# A minibinder for an archaeal HTH asnC-type protein

The target was an HTH asnC-type domain-containing protein from Archaea.

Target sequence: MDIVDLKILELLKEHSRMSFNDISQNVGKTEATIRRRVKKLTEDGIIKKFTIDYNIDNKPRTRATVKVEPDFKDIKRILKELLEIEEITDIWRLSGDCGIFMKVEIPSIEQFNPLIEEKISQIRGVKIVETCFITDVIK

Starting binder: GSEEAARRYQRALRNGYAPALHLRNPGGRVSLEAEVLPPAVFSPEQIRRDEREAEDFLEVAREVNRRREARAAQ

Backbone model:
Amino acid sequence: MDIVDLKILELLKEHSRMSFNDISQNVGKTEATIRRRVKKLTEDGIIKKFTIDYNIDNKPRTRATVKVEPDFKDIKRILKELLEIEEITDIWRLSGDCGIFMKVEIPSIEQFNPLIEEKISQIRGVKIVETCFITDVIK
Amino acid sequence: GSEEAARRYQRALRNGYAPALHLRNPGGRVSLEAEVLPPAVFSPEQIRRDEREAEDFLEVAREVNRRREARAAQ
């Protein structure tokens, strides 16, 4: 895989619907060359799929933070069980005497209480200390 | 990778920083990262405990990934 292939991948990553003609102009190669390179990248499994990022009902997904106090003597078991919960996207452990801080993502706010009550609270040795919803990302 | 992140976390602790361990769970491979935070003062006992926790986090990430890879191979 050469520098031309890397440029093609970068362009398609940012603009997956970019035409081969536009890619050829950006890269300085012929459209036929770009078409052959993309076909080979796809056949070789380097391009696995073209995908989209979407929001079906025009509503953002609900994101929340959950802070727990684990029984630290069981921390390995607790972490393994937490990682099996697909809604938990991130787990942080601060140094010192802080507990465990998690980010969760769910389709809608109605699924938050089931996540807490049916999944996270069922883990033995976990005490939920604080929950907050993420309403906006401040820049 | 994940082992390198655990070592960065441990070095930061010994050098008087307050790093954080961060497990990312995107649905495929779990990754362990270390985030550097402002300096803090910890007792030697806290540093030893946090260093051991970094090993636990690394072990968990590796074990979960092995299980996920085994499931994917079936």

All structures and binding effects described here were predicted by computation, and none is an experimental result.

## The paired strand and the second helix

The first trial was L21T+D56Y. Leu21, in the binder's first strand, shared a backbone hydrogen bond with target Arg93, while Asp56, in its second helix, rested against target Lys76. The pair was expected to reduce affinity greatly. No reliable complex emerged, and the effects of the two replacements could not be separated.

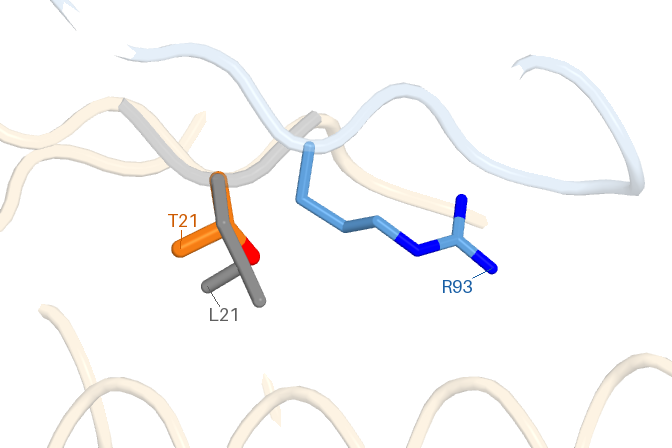
L21T beside target Arg93, with the old side chain in gray, the new one in orange and target residues in blue. Dashes in these pictures mark polar contacts in a single prediction; a bond that most other predictions lack is treated as absent in the text.

Q46R+E63R altered the second helix, where Gln46 grazed target Asp97 and Glu63 formed a salt bridge with target Lys80. Computed affinity was essentially unchanged, and the starting design remained the current lead. Arg46 lay against target Gly96, and Arg63 brought a positive charge near Lys80. The salt bridge seemed dispensable, although one replacement might have offset the other.

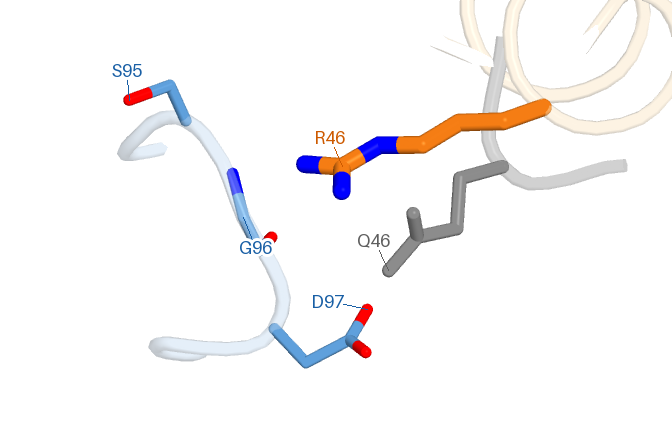
Q46R with target Ser95, Gly96 and Asp97.

E63P replaced the same partner of target Lys80 on its own. It was computed to be highly unfavorable, leaving no dependable binding arrangement. Proline lacks the amide hydrogen needed for helical hydrogen bonding, so it probably disturbed the helix that carried many of the binder's contacts.

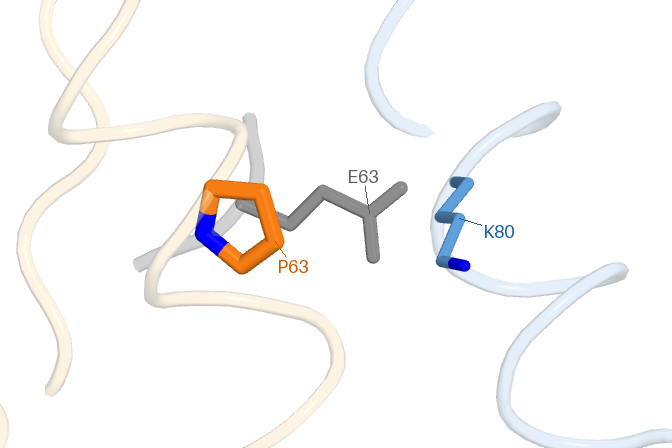
E63P, laid onto the earlier design's pose, with target Lys80.

L21Y changed only the strand residue paired with target Arg93. A large reduction in affinity was expected, and the binder could not be placed with certainty. Tyrosine can make the same backbone bond as leucine, which suggested that its rigid, polar-tipped side chain fitted poorly.

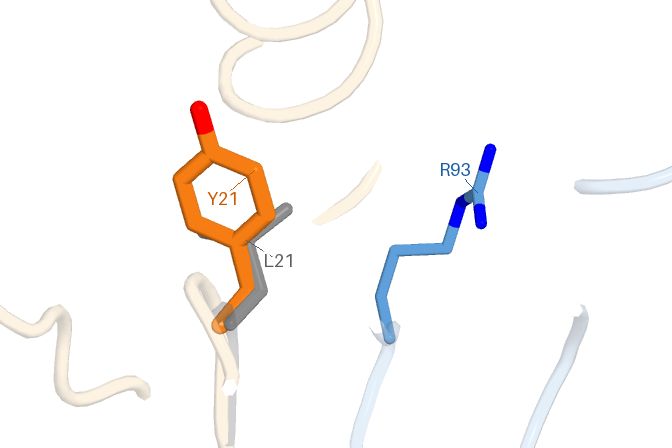
L21Y with target Arg93.

## Around the target's strand and Lys76

In the binder's first strand, His22 lay against target Asp90 and Trp92 and hydrogen-bonded to both. The trial H22N was computed to be about neutral and was not kept. Asn22 still touched both residues but bonded only to Asp90, while binder Leu23 gained contact with target Leu79. A smaller polar side chain apparently sufficed.

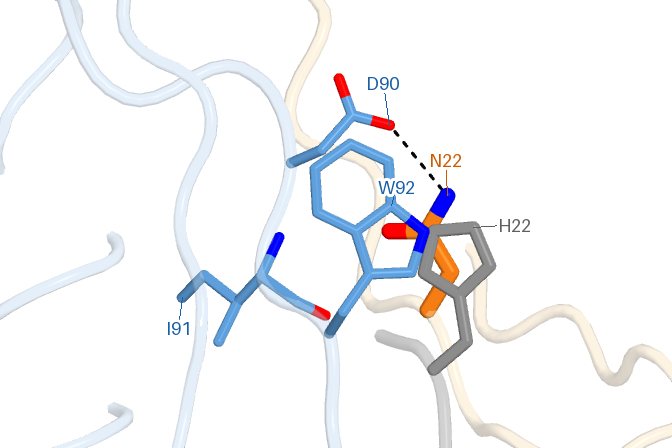
H22N with target Asp90, Ile91 and Trp92.

E59R reversed the charge of a second-helix residue that formed a salt bridge with target Lys76. Little change in affinity was expected, and the current lead stood. Arg59 sat near the like-charged lysine, perhaps tolerated because long, flexible side chains can turn their charges toward water.

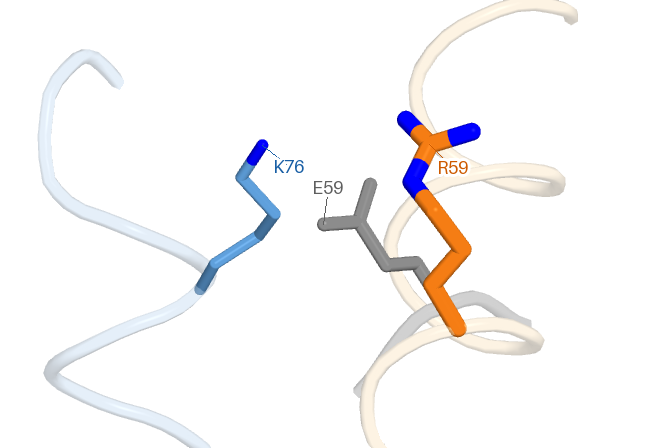
E59R with target Lys76.

F42Y added a hydroxyl to a binder loop residue that leaned on target Ser95 and Gly96. The replacement was computed to be unfavorable. Tyr42 kept both contacts and gained a hydrogen bond to Ser95, which may not have repaid the cost of drawing the hydroxyl out of water.

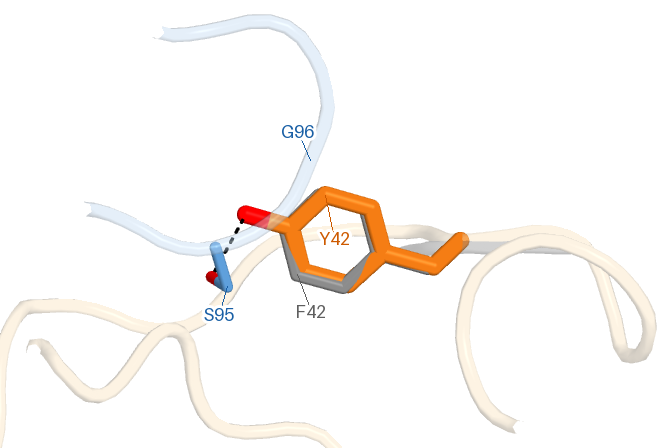
F42Y with target Ser95 and Gly96, the old binder laid onto the new pose.

L21W put tryptophan at the position whose backbone bonded to target Arg93. It was expected to reduce affinity, though less severely than tyrosine. Trp21 preserved the bond and also pressed against Arg93. That extra contact may have partly compensated for a shape less suitable than leucine's.

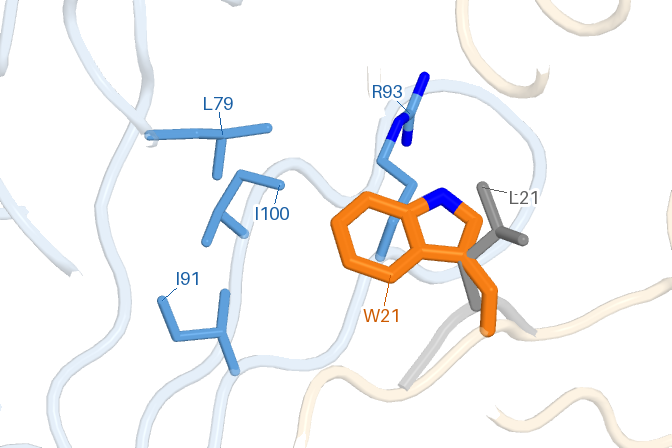
L21W with target Leu79, Ile91, Arg93 and Ile100.

P19Q+H22M combined two first-strand replacements. The backbone of Pro19 hydrogen-bonded to target Ser95, and His22 engaged target Asp90 and Trp92. Together they were computed to be strongly unfavorable, with no trustworthy model of the complex. Losing proline's rigidity or the polar group at position 22 could have been responsible, but neither was isolated.

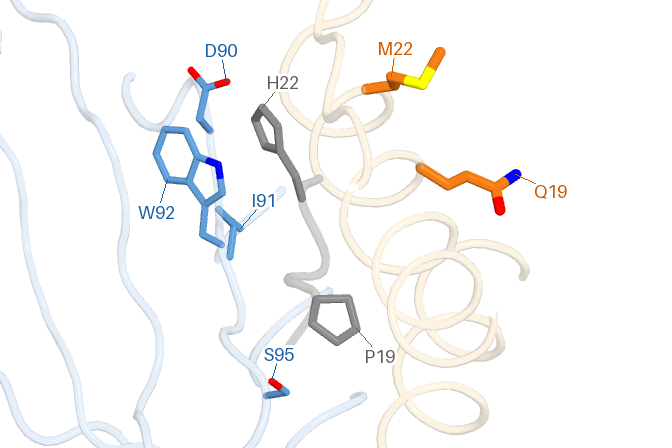
P19Q+H22M, laid onto the earlier design's pose, with target Asp90, Ile91, Trp92 and Ser95.

## The periphery and the contacts with Lys80 and Arg93

N15D introduced a negative charge in the binder's first helix, where Asn15 had no persistent contact with the target. It was expected to enhance affinity, and the variant became the current lead. Asp15 made no lasting contact either, so the interface offered no explanation.

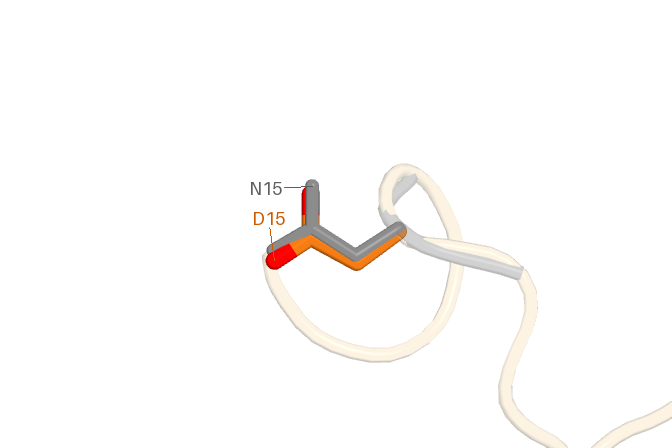
N15D, with no target residue close enough to be drawn.

E63F placed an aromatic ring where glutamate had touched and ion-paired with target Lys80. This was computed to be favorable and joined N15D in the current lead. Phe63 lay against Lys80, while binder Arg67 gained a hydrogen bond to that lysine's backbone and a contact with target Glu84. Lysine has a long hydrocarbon stem, and covering it with a ring may have been worth more than the salt bridge.

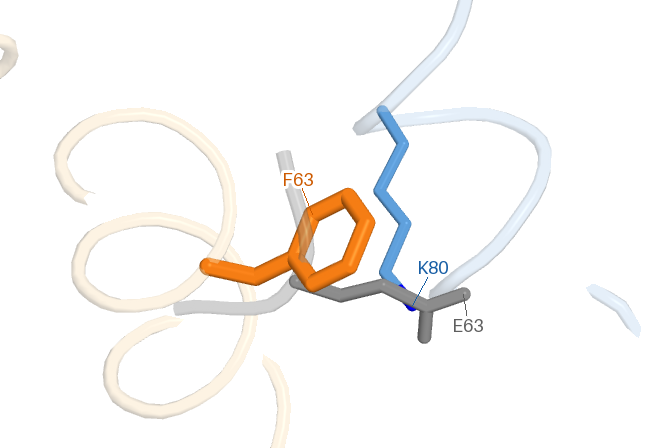
E63F with target Lys80.

L21A shortened the side chain at the backbone pairing with target Arg93. Affinity was expected to fall sharply. The pairing survived, but binder Pro19 lost a hydrogen bond to target Ser95, Ala20 left target Leu94, and Val64 left target Lys80. Binder Arg49 also approached the like-charged Arg93. These scattered changes suggested that leucine's bulk helped seat both strand and helix.

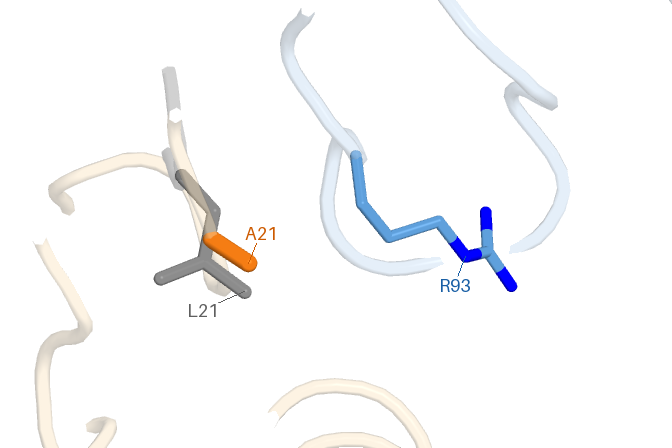
L21A with target Arg93, the old binder laid onto the new pose.

E53R+F57L changed two second-helix neighbors of target Arg93. Glu53 formed a salt bridge with it, and Phe57 rested on both it and target Leu79. The combination was computed to be very unfavorable, and no convincing complex was obtained. Charge repulsion and a smaller hydrophobic surface were both plausible causes.

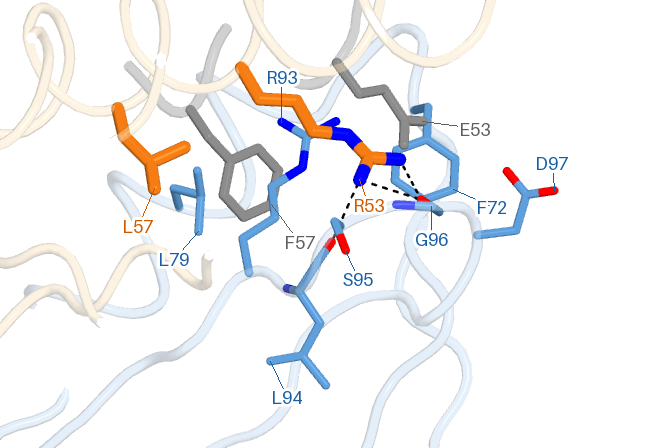
E53R+F57L with target residues including Phe72, Leu79, Arg93 and Asp97.

## The Ser95 loop, the hydrophobic center and the rim

In P19Y+Q46K, the binder gave up the proline whose backbone bonded to target Ser95 and the glutamine that brushed target Gly96 and Asp97. The pair was expected to reduce affinity. Lys46 bonded to the Ser95 backbone and formed a salt bridge with Asp97, but Tyr19 kept only part of proline's hydrogen bonding. Binder Phe42 lost Gly96, and Arg49 neared target Arg93. The new polar contacts apparently did not make up for this rearrangement, which could not be assigned to either replacement.

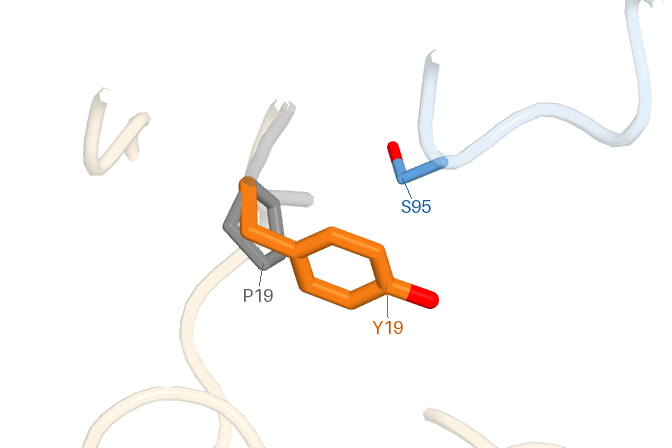
P19Y with target Ser95.

F57L was then tried alone, removing the ring that lay on target Leu79 and Arg93. It was computed to be strongly unfavorable even with Glu53 intact. Leu57 still touched both residues. Elsewhere, binder Leu23 met target Ile91 and Arg24 ion-paired with target Asp90, while Arg67 lost its bond to target Lys80. A broad, flat ring probably filled this site and stacked against arginine better than leucine could.

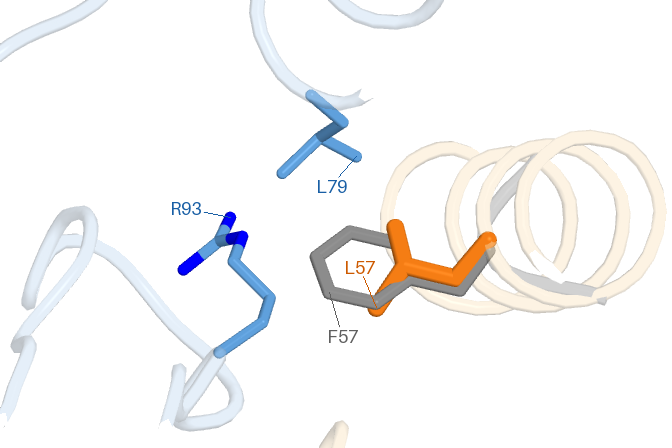
F57L with target Leu79 and Arg93, the old binder laid onto the new pose.

L21K brought a positive charge to the strand position paired with target Arg93. A steep drop in affinity was expected. Lys21 held the backbone bond and touched Arg93, but binder Pro19 and Ala20 lost their hold on target Ser95 and Leu94, and Arg49 drew near Arg93. Like charges may have aggravated the loss of leucine's fit.

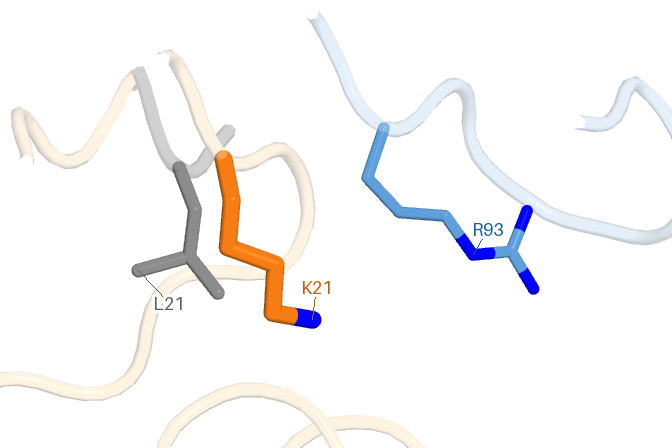
L21K with target Arg93, the old binder laid onto the new pose.

Near the end of the binder's second helix, Arg71 formed a salt bridge with target Glu84. Reversing its charge with R71E was computed to be unfavorable. Glu71 made no stable contact, and binder Val64 and Arg67 lost their interactions with target Lys80, although Arg24 gained a salt bridge with target Asp90. The original charge pair had probably helped hold down this end of the helix.

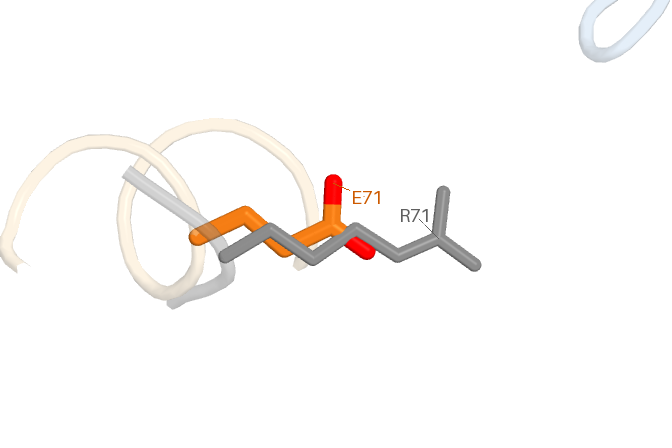
R71E, the old binder laid onto the new pose, with no target residue close enough to be drawn.

P38G+E51S altered the binder's second strand and second helix at positions lacking any consistent target contact. The combination was expected to enhance affinity and was carried forward. Neither new residue engaged the target, so any benefit was presumably indirect and could not be credited to one of them.

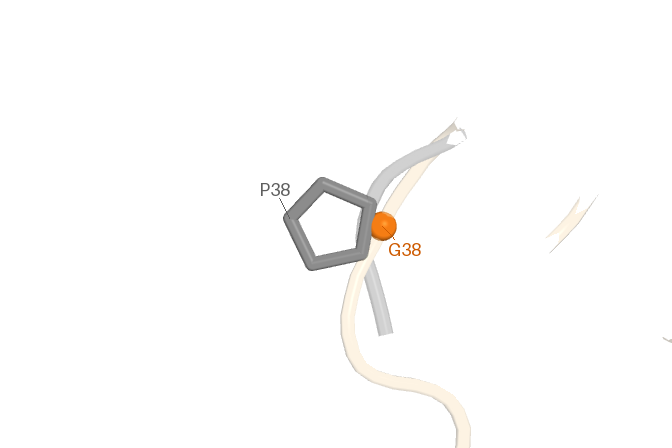
P38G, the old binder laid onto the new pose, with no target residue close enough to be drawn.

## The interface as a whole

The best design carried N15D+P38G+E51S+E63F. It had a confidently modelled interface and was expected to enhance affinity greatly over the starting binder.

Final binder: GSEEAARRYQRALRDGYAPALHLRNPGGRVSLEAEVLGPAVFSPEQIRRDSREAEDFLEVARFVNRRREARAAQ

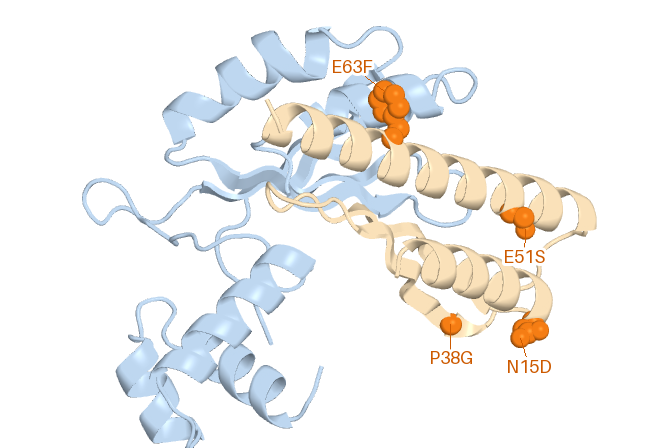
The final complex, with the target in pale blue, the binder in pale orange and side chains that differ from the start as orange spheres.

The predictions favored a binder that paired a strand with the target's strand and laid a helix against the target's helix. Binder Pro19, Leu21, Leu23 and Asn25 made backbone bonds to target Ser95, Arg93, Ile91 and Thr89, respectively. Leucine was preferred at position 21 over every smaller, aromatic or charged alternative tried. Position 22 accepted histidine or asparagine beside target Asp90, and position 42 favored phenylalanine over tyrosine.

Along the binder's helix, the predictions favored phenylalanine at 57 against target Leu79 and Arg93, and phenylalanine at 63 against Lys80. Val60 and Val64, though never varied, extended this nonpolar face. Arginine was preferred to glutamate at 71, opposite target Glu84, whereas position 59 tolerated either charge. Glu53 kept its salt bridge with Arg93 but was never tested alone.

The computed results argued against proline within this helix, a smaller side chain at 57, and assuming that an added hydrogen bond must help. They also favored attention to positions away from the target, where three of the four retained replacements lay.